The target is an FeS cluster biogenesis domain-containing protein from Micrococcales.

Target sequence: MLTLTENASTAVRDLTSRAGLPDSGGLRIAESEQQLGSFELALVPEAVPGDEVIDSSGATVFVSQQTSTLLSDLTLDADPSATGSPGFTLAPQQG

Starting nanobody, numbered sequentially along the chain: DVQLQASGGGSVQAGGSLRLSCVASQNIESFLDVGWYRQVPGSQRERVALILAEKTLYAGSVEGRFTISRDNAKNSIYLQMNNLKPEDSAVYYCRATNLGVYWGQGTQVTVSS

Structure prediction before any mutation:
Amino acid sequence: MLTLTENASTAVRDLTSRAGLPDSGGLRIAESEQQLGSFELALVPEAVPGDEVIDSSGATVFVSQQTSTLLSDLTLDADPSATGSPGFTLAPQQG
Amino acid sequence: DVQLQASGGGSVQAGGSLRLSCVASQNIESFLDVGWYRQVPGSQRERVALILAEKTLYAGSVEGRFTISRDNAKNSIYLQMNNLKPEDSAVYYCRATNLGVYWGQGTQVTVSS
Repeated sequence: MLTLTENASTAVRDLTSRAGLPDSGGLRIAESEQQLGSFELALVPEAVPGDEVIDSSGATVFVSQQTSTLLSDLTLDADPSATGSPGFTLAPQQG
Repeated sequence: DVQLQASGGGSVQAGGSLRLSCVASQNIESFLDVGWYRQVPGSQRERVALILAEKTLYAGSVEGRFTISRDNAKNSIYLQMNNLKPEDSAVYYCRATNLGVYWGQGTQVTVSS
């Protein structure tokens, strides 16, 4: 299951709040619509049916069903030094 | 704004090698994924190679011949293409993703038999 760092949880909460999304909303990671892309990030007001739902420290992340296995051994992180534009990264889970 | 600048394309005989480069206007560690795609006229762009975290993914038709890599200090992504075949001829694009999707301009690769 994808995990979040504290920085990522903070970034997701901040983005969700600034977008005015309901408490059921969060960050969604899913395949590109073009079939040839990899992943896209979007802020959504609720899960899409079939999404994996990850709750961490008050942040909610949704992972599309097709994407879930690929991300299951990764951690979502965010760079706290990013000015105005949060950058998310993925890294292997620690041990 | 994020900009990607691709280069390194050209003409080569079958069996030859080329190395593509893509320089980003910001730190490439700030992207969720980075990769290379290619397109022949009349077709959709197809994924050739991708770096996601420490994982690399390759199209089956290029596995063992192409190697994607990155140099975080130079904000650069590379595609080393060995043992090139005529069917590898295409316009190659670099791509990066975070909250947006960013494409470089294409660089033409032409492989003669």

Every structure and binding outcome here comes from computation, and none has been measured.

In round 1, would Leu32Trp, in the binder's CDR1, be worth keeping for binding purposes?

Prediction: No, binding declines with it. The substitution trades a medium-sized aliphatic side chain for the largest aromatic one. Neither the starting design nor the variant can be placed reliably on the target, so no contacts explain the decline. The starting design remains the best design so far.

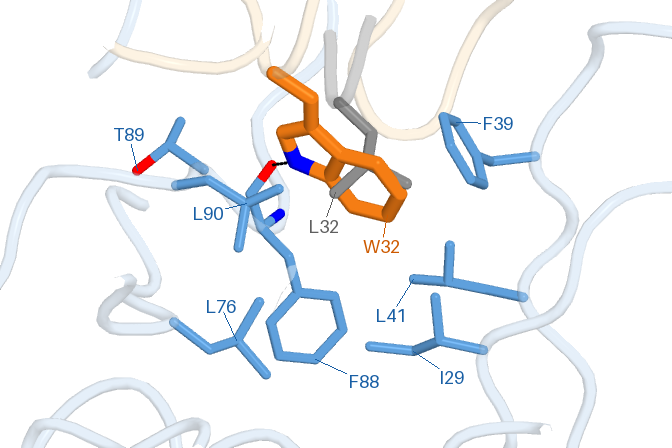
Leu32Trp with target residues including Ile29, Leu41, Leu76 and Leu90, showing the old side chain in gray, the new one in orange and the target in blue. Throughout, dashed lines are the polar contacts of just the one model drawn; the text goes by what most predictions agree on, which may be fewer bonds.

In round 2, is the Glu54His variant, altered in CDR2, worse at binding than the best design so far?

Prediction: No, it's better. Where the starting design has no dependable binding position, this one settles onto the target, with His54 against the target's Pro92. A flat, largely uncharged ring plausibly suits proline better than a carboxylate does. Removing a negative charge may also help, since the target is acidic overall. His54 is carried forward.

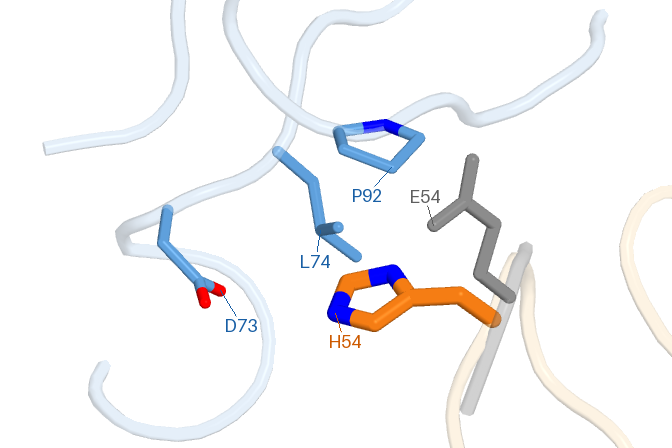
Glu54His with the target's Asp73, Leu74 and Pro92.

In round 3, does the Arg95Gly variant, altered in CDR3, still hold onto the target as well as before?

Prediction: No, it holds on less well. Arg95 forms a hydrogen bond to the backbone of the target's Phe39, whereas glycine has no side chain and makes no lasting contact. The binder's Leu32 gains a contact with the target's Thr89, but that apparently does not make up for the loss. Arg95 stays.

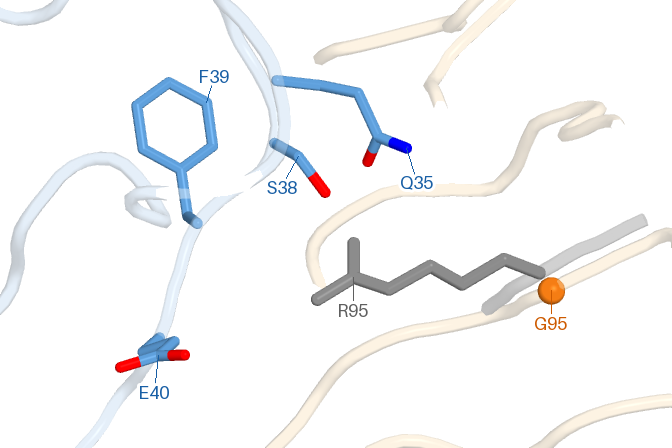
Arg95Gly with the target's Gln35, Ser38, Phe39 and Glu40.

In round 4, how does Phe31Ile, in CDR1, alter the interaction between the binder and the target?

Prediction: The interaction is diminished. Phe31 only grazes the target's Phe88, yet with isoleucine the binding position becomes uncertain. So light a contact does not explain the result. The ring may help shape CDR1, though that is conjecture. Phe31 is retained.

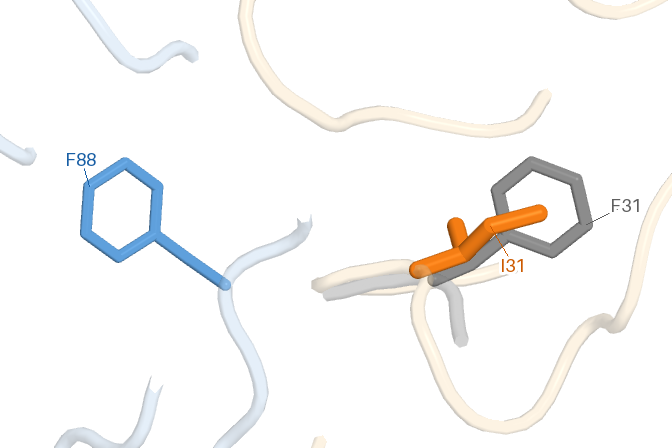
Phe31Ile with the target's Phe88.

In round 5, if Leu99Glu were adopted in CDR3, would it be worth keeping?

Prediction: No, binding declines sharply. Leu99 rests against the target's Leu41 and Phe88, both hydrophobic, and the glutamate variant cannot be placed with confidence. Burying a carboxylate there would strip away its water without offering an opposite charge, which is the likely problem. The substitution is dropped.

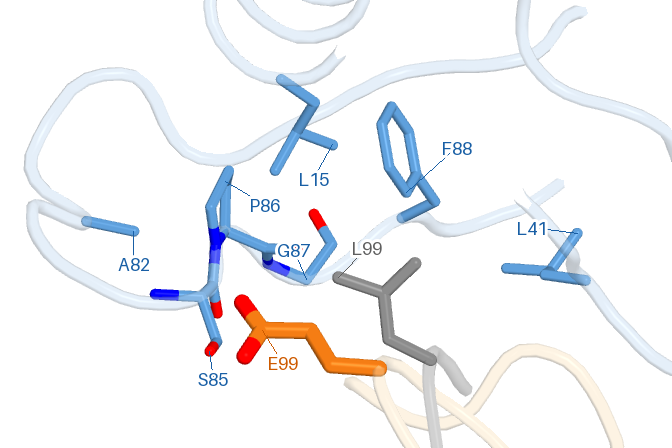
Leu99Glu, laid onto the earlier design's pose, with target residues including Leu15, Leu41 and Phe88.

In round 6, does the Leu32Phe variant bind worse than the best design so far?

Prediction: No, it's far better. Leu32 touches the target's Leu41 and Leu90. Phe32 keeps both, reaches Ile29 and Leu76 as well, and forms a backbone-to-backbone hydrogen bond with the target's Phe88. These strand residues appear to line a hydrophobic pocket that a phenyl ring fills more completely than leucine. Phe32 joins His54 in the best design so far.

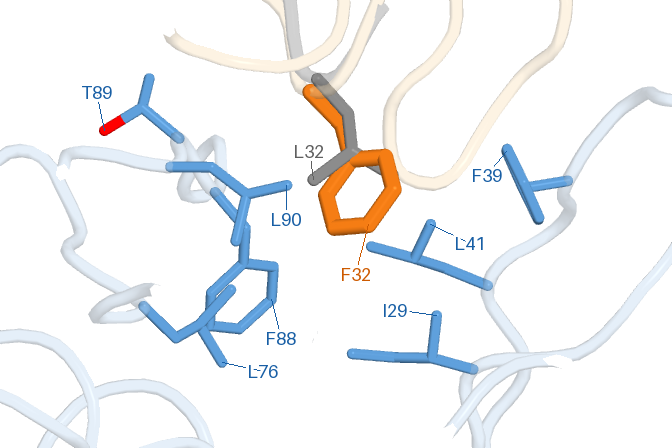
Leu32Phe with target residues including Ile29, Leu41, Leu76, Phe88 and Leu90.

In round 7, does the binder grip the target as well as before with Phe32Trp?

Prediction: No, it holds on far less well. Phenylalanine's pocket contacts and backbone hydrogen bond give way to a complex with no reliable arrangement. Tryptophan has now fared worse than both leucine and phenylalanine here, which suggests that its double ring is too large or the wrong shape for the pocket. Phe32 stays.

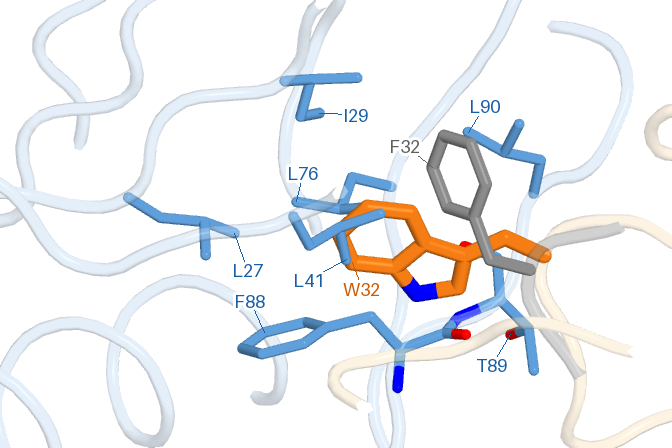
Phe32Trp, laid onto the earlier design's pose, with target residues including Ile29, Leu41, Leu76 and Leu90.

In round 8, what does the CDR3 pair Asn98Phe/Leu99Met do to the interaction?

Prediction: The interaction is greatly diminished. Asn98 lies against the target's Gly87 and Phe88 and hydrogen-bonds to the Phe88 backbone. Phe98 touches Pro86 and Gly87 instead, and its ring cannot supply that bond. Leu99, which contacts the target's Leu15 and Phe88 in the best design so far, becomes a methionine contacting Leu41 and Phe88. The binder's Arg95 also picks up the target's Ser38. The lost hydrogen bond is a plausible cause, but the two substitutions cannot be judged separately. Neither is kept.

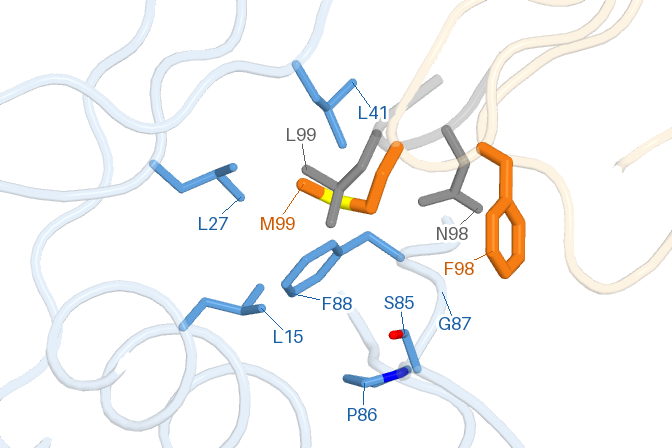
Asn98Phe/Leu99Met with target residues including Leu15, Leu41, Pro86, Gly87 and Phe88.

In round 9, would adopting Asp33Glu, in CDR1, be worthwhile for binding?

Prediction: No, binding declines with it. Asp33 hardly meets the target's Phe39, while the longer glutamate presses against Ser38 and Phe39 and hydrogen-bonds to the Phe39 backbone. The binder's Lys55 also gains a contact with the target's Leu74. However, neighboring Phe32 loses its backbone hydrogen bond to the target's Phe88. The added reach may shift CDR1 at a cost greater than the new contacts repay. Asp33 remains.

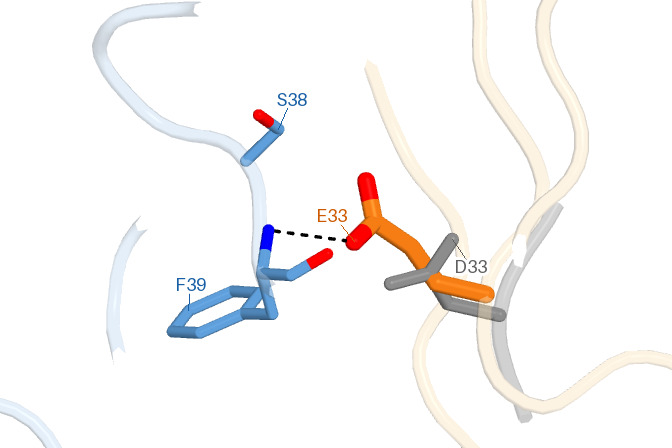
Asp33Glu with the target's Ser38 and Phe39.

In round 10, is the Ser30Asp variant, also altered in CDR1, a weaker binder than the best design so far?

Prediction: No, they're comparable. Serine and aspartate both just brush the target's Phe88 and Thr89. The position probably stays exposed to water at the rim of the interface, where a charge costs little and gains little. Ser30 is left in place.

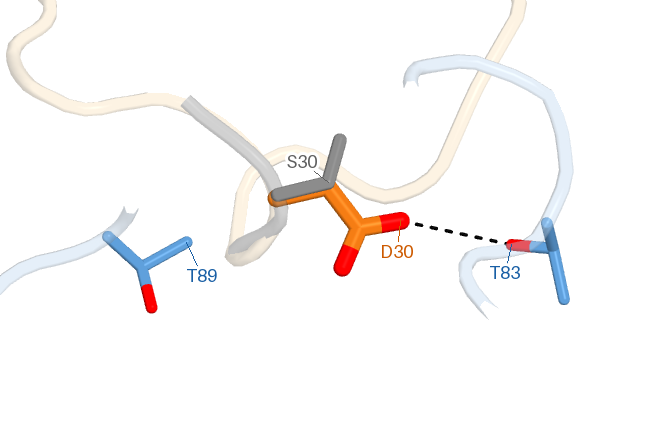
Ser30Asp with the target's Thr83 and Thr89.

In round 11, does the Leu52Gln variant, altered in CDR2, hold onto the target as firmly as before?

Prediction: No, it holds on much less firmly. Leu52 nestles against the target's Phe39, Leu70 and Leu90, and with glutamine no dependable binding position emerges. The two side chains are similar in size, so polarity is the likelier cause, as an amide would find few hydrogen-bond partners on this oily patch. Leu52 is retained.

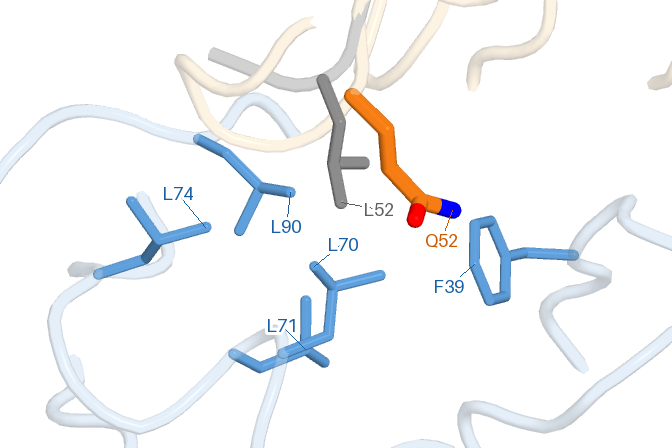
Leu52Gln, laid onto the earlier design's pose, with target residues including Phe39, Leu70 and Leu90.

In round 12, how does Asn98Leu change the binder's interaction with the target?

Prediction: The interaction is strongly diminished. Asparagine's contacts with the target's Gly87 and Phe88 disappear, along with its hydrogen bond, and Leu98 only skims Leu41. The binder's Leu99 gains contacts with the target's Leu41 and Ala42, hinting that CDR3 has shifted. This substitution stands alone, so it supports the inference from round 8 that a hydrophobic side chain at 98 poorly suits the target's exposed backbone. Asn98 stays.

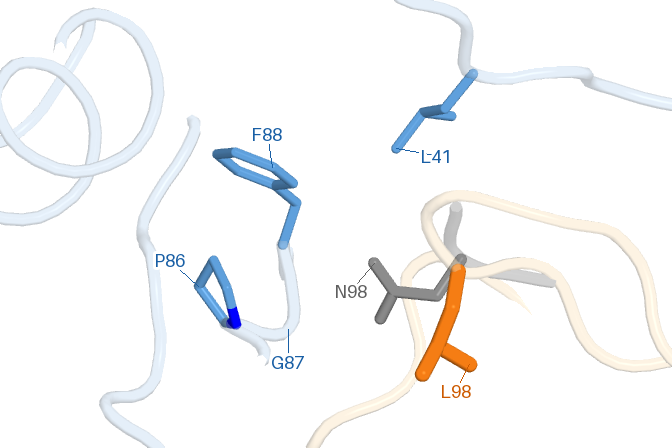
Asn98Leu with the target's Leu41, Pro86, Gly87 and Phe88.

In round 13, would Ser30Thr be worth keeping for binding purposes?

Prediction: Not especially; binding barely changes. Threonine adds a faint contact with the target's Gly87 to serine's equally faint ones with Phe88 and Thr89, and the binder's Leu99 gains a contact with the target's Leu41. As in round 10, position 30 seems to tolerate different small polar residues. The best design so far keeps serine.

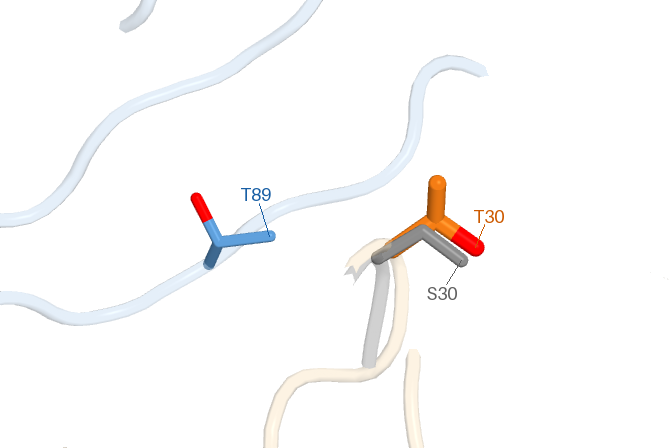
Ser30Thr with the target's Thr89.

In round 14, is the Arg95Tyr/Leu99Ile variant worse at binding than the best design so far?

Prediction: Yes, far worse. Arg95 bonds to the backbone of the target's Phe39 and Leu99 sits against Leu15 and Phe88, but the variant cannot be positioned reliably. Round 3 suggests that losing arginine contributes, and isoleucine's branching next to the backbone might also fit badly. The share of each is unknown, and both are discarded.

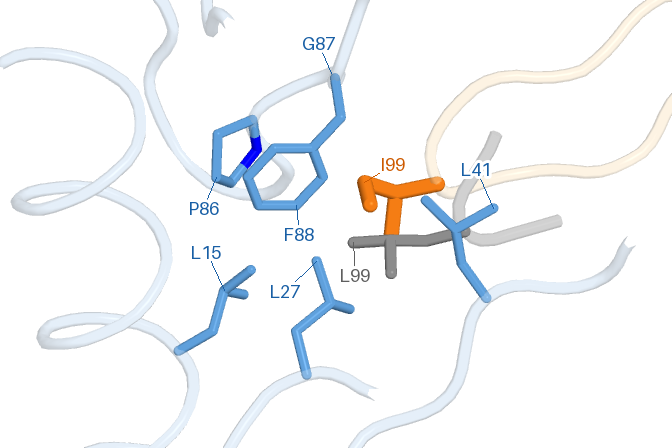
Leu99Ile from the Arg95Tyr/Leu99Ile variant, laid onto the earlier design's pose, with target residues including Leu15, Leu41 and Phe88.

In round 15, with Lys55Arg/Leu99Ala in CDR2 and CDR3, does the binder hold on as well as before?

Prediction: No, it holds on far less well. Arg55 preserves lysine's salt bridge with the target's Asp73 and its hydrogen bond to the Leu70 backbone. Ala99 gives up leucine's contacts with the target's Leu15 and Phe88 and only grazes Leu41 and Pro86. The binder's Asn98 also loses its Gly87 contact and its hydrogen bond to Phe88, and the binder's Leu52 parts from the target's Leu70. The small alanine looks the likelier cause, although neither substitution is tested alone. Neither is carried forward.

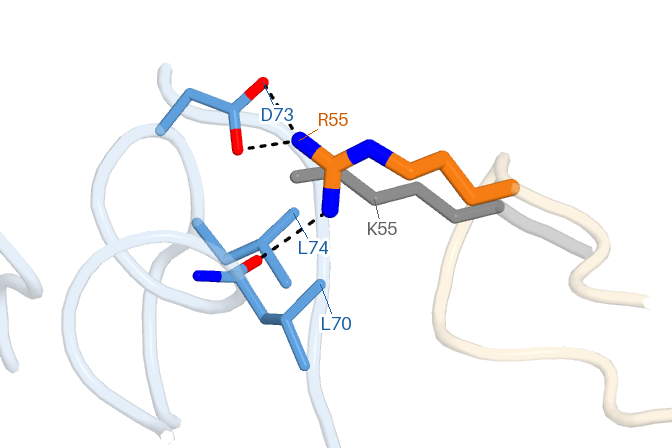
Lys55Arg with the target's Leu70, Asp73 and Leu74.

In round 16, how does Leu52Ile/Leu99Tyr alter the interaction between the binder and the target?

Prediction: The interaction is enhanced. Ile52 keeps leucine's contacts with the target's Phe39, Leu70 and Leu90. Tyr99 retains the target's Leu15 and Phe88 and adds Leu27 and Leu41. Elsewhere, the binder's Gln44 gains a hydrogen bond to the backbone of the target's Gln34, and Arg95 gains a contact with the target's Ser38, while the binder's Tyr37 loses its hydrogen bond to Ser38. Asn98 now bonds to the target's Phe88 through its own backbone instead of its side chain. Fuller packing by tyrosine is an appealing explanation, but the gain can only be credited to the pair. Both are kept.

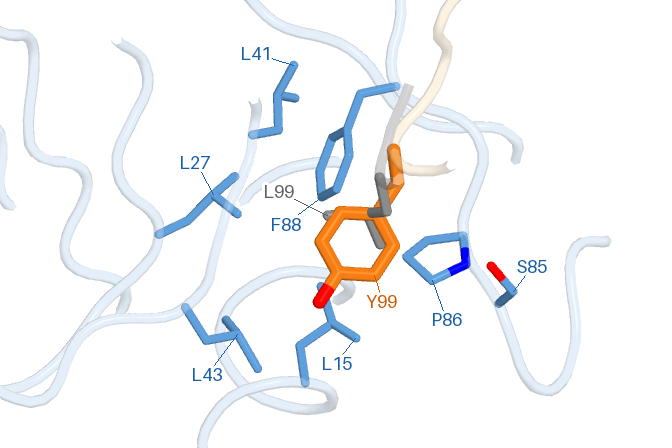
Leu99Tyr with target residues including Leu15, Leu27, Leu41 and Phe88.

The best design overall carries Leu32Phe/Leu52Ile/Glu54His/Leu99Tyr. It is predicted to bind far better than the starting design, with a confidently modelled interface.

Final sequence: DVQLQASGGGSVQAGGSLRLSCVASQNIESFFDVGWYRQVPGSQRERVALIIAHKTLYAGSVEGRFTISRDNAKNSIYLQMNNLKPEDSAVYYCRATNYGVYWGQGTQVTVSS

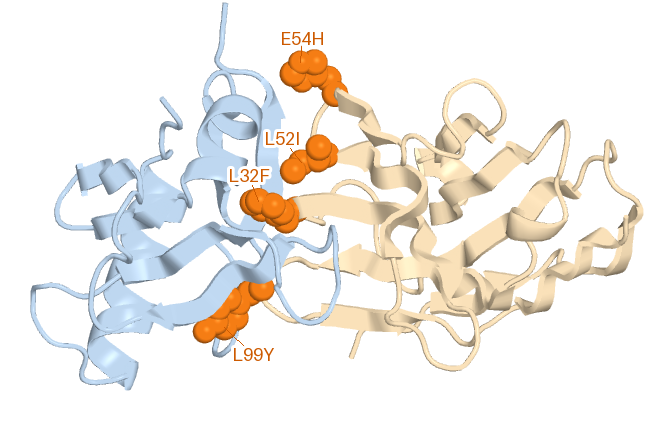
The whole final complex, with the target in pale blue, the binder in pale orange and the side chains that differ from the start as orange spheres.

What, then, does this target want from a binder?

The predictions favor well-fitted hydrophobic side chains at three binder positions. At 32, phenylalanine is preferred among the target's Ile29, Leu41, Leu76 and Leu90. At 52, leucine or isoleucine covers the target's Phe39, Leu70 and Leu90. At 99, a large hydrophobic residue meets the target's Leu15 and Phe88, with tyrosine also reaching Leu27 and Leu41, though it is only tested alongside Ile52.

Around this core, the predictions favor His54 against the target's Pro92, and Arg95 and Asn98 bonding to the target's backbone at Phe39 and Phe88. A positive side chain at 55 pairs with the target's Asp73, and the binder's framework residues Tyr37, Gln44, Arg47 and Trp103 meet the target's loop from Gln34 to Ser38, although the worth of these contacts is not tested separately. Position 30 accepts serine, threonine or aspartate about equally.

The predictions argue against tryptophan at 32, glutamine at 52, glutamate at 99, glycine at 95 and hydrophobic replacements at 98. They also favor leaving Phe31 and Asp33 alone, even though both barely reach the target. Extra contacts do not by themselves improve predicted binding, and Asp33Glu suggests they can come at the expense of a more valuable one next door.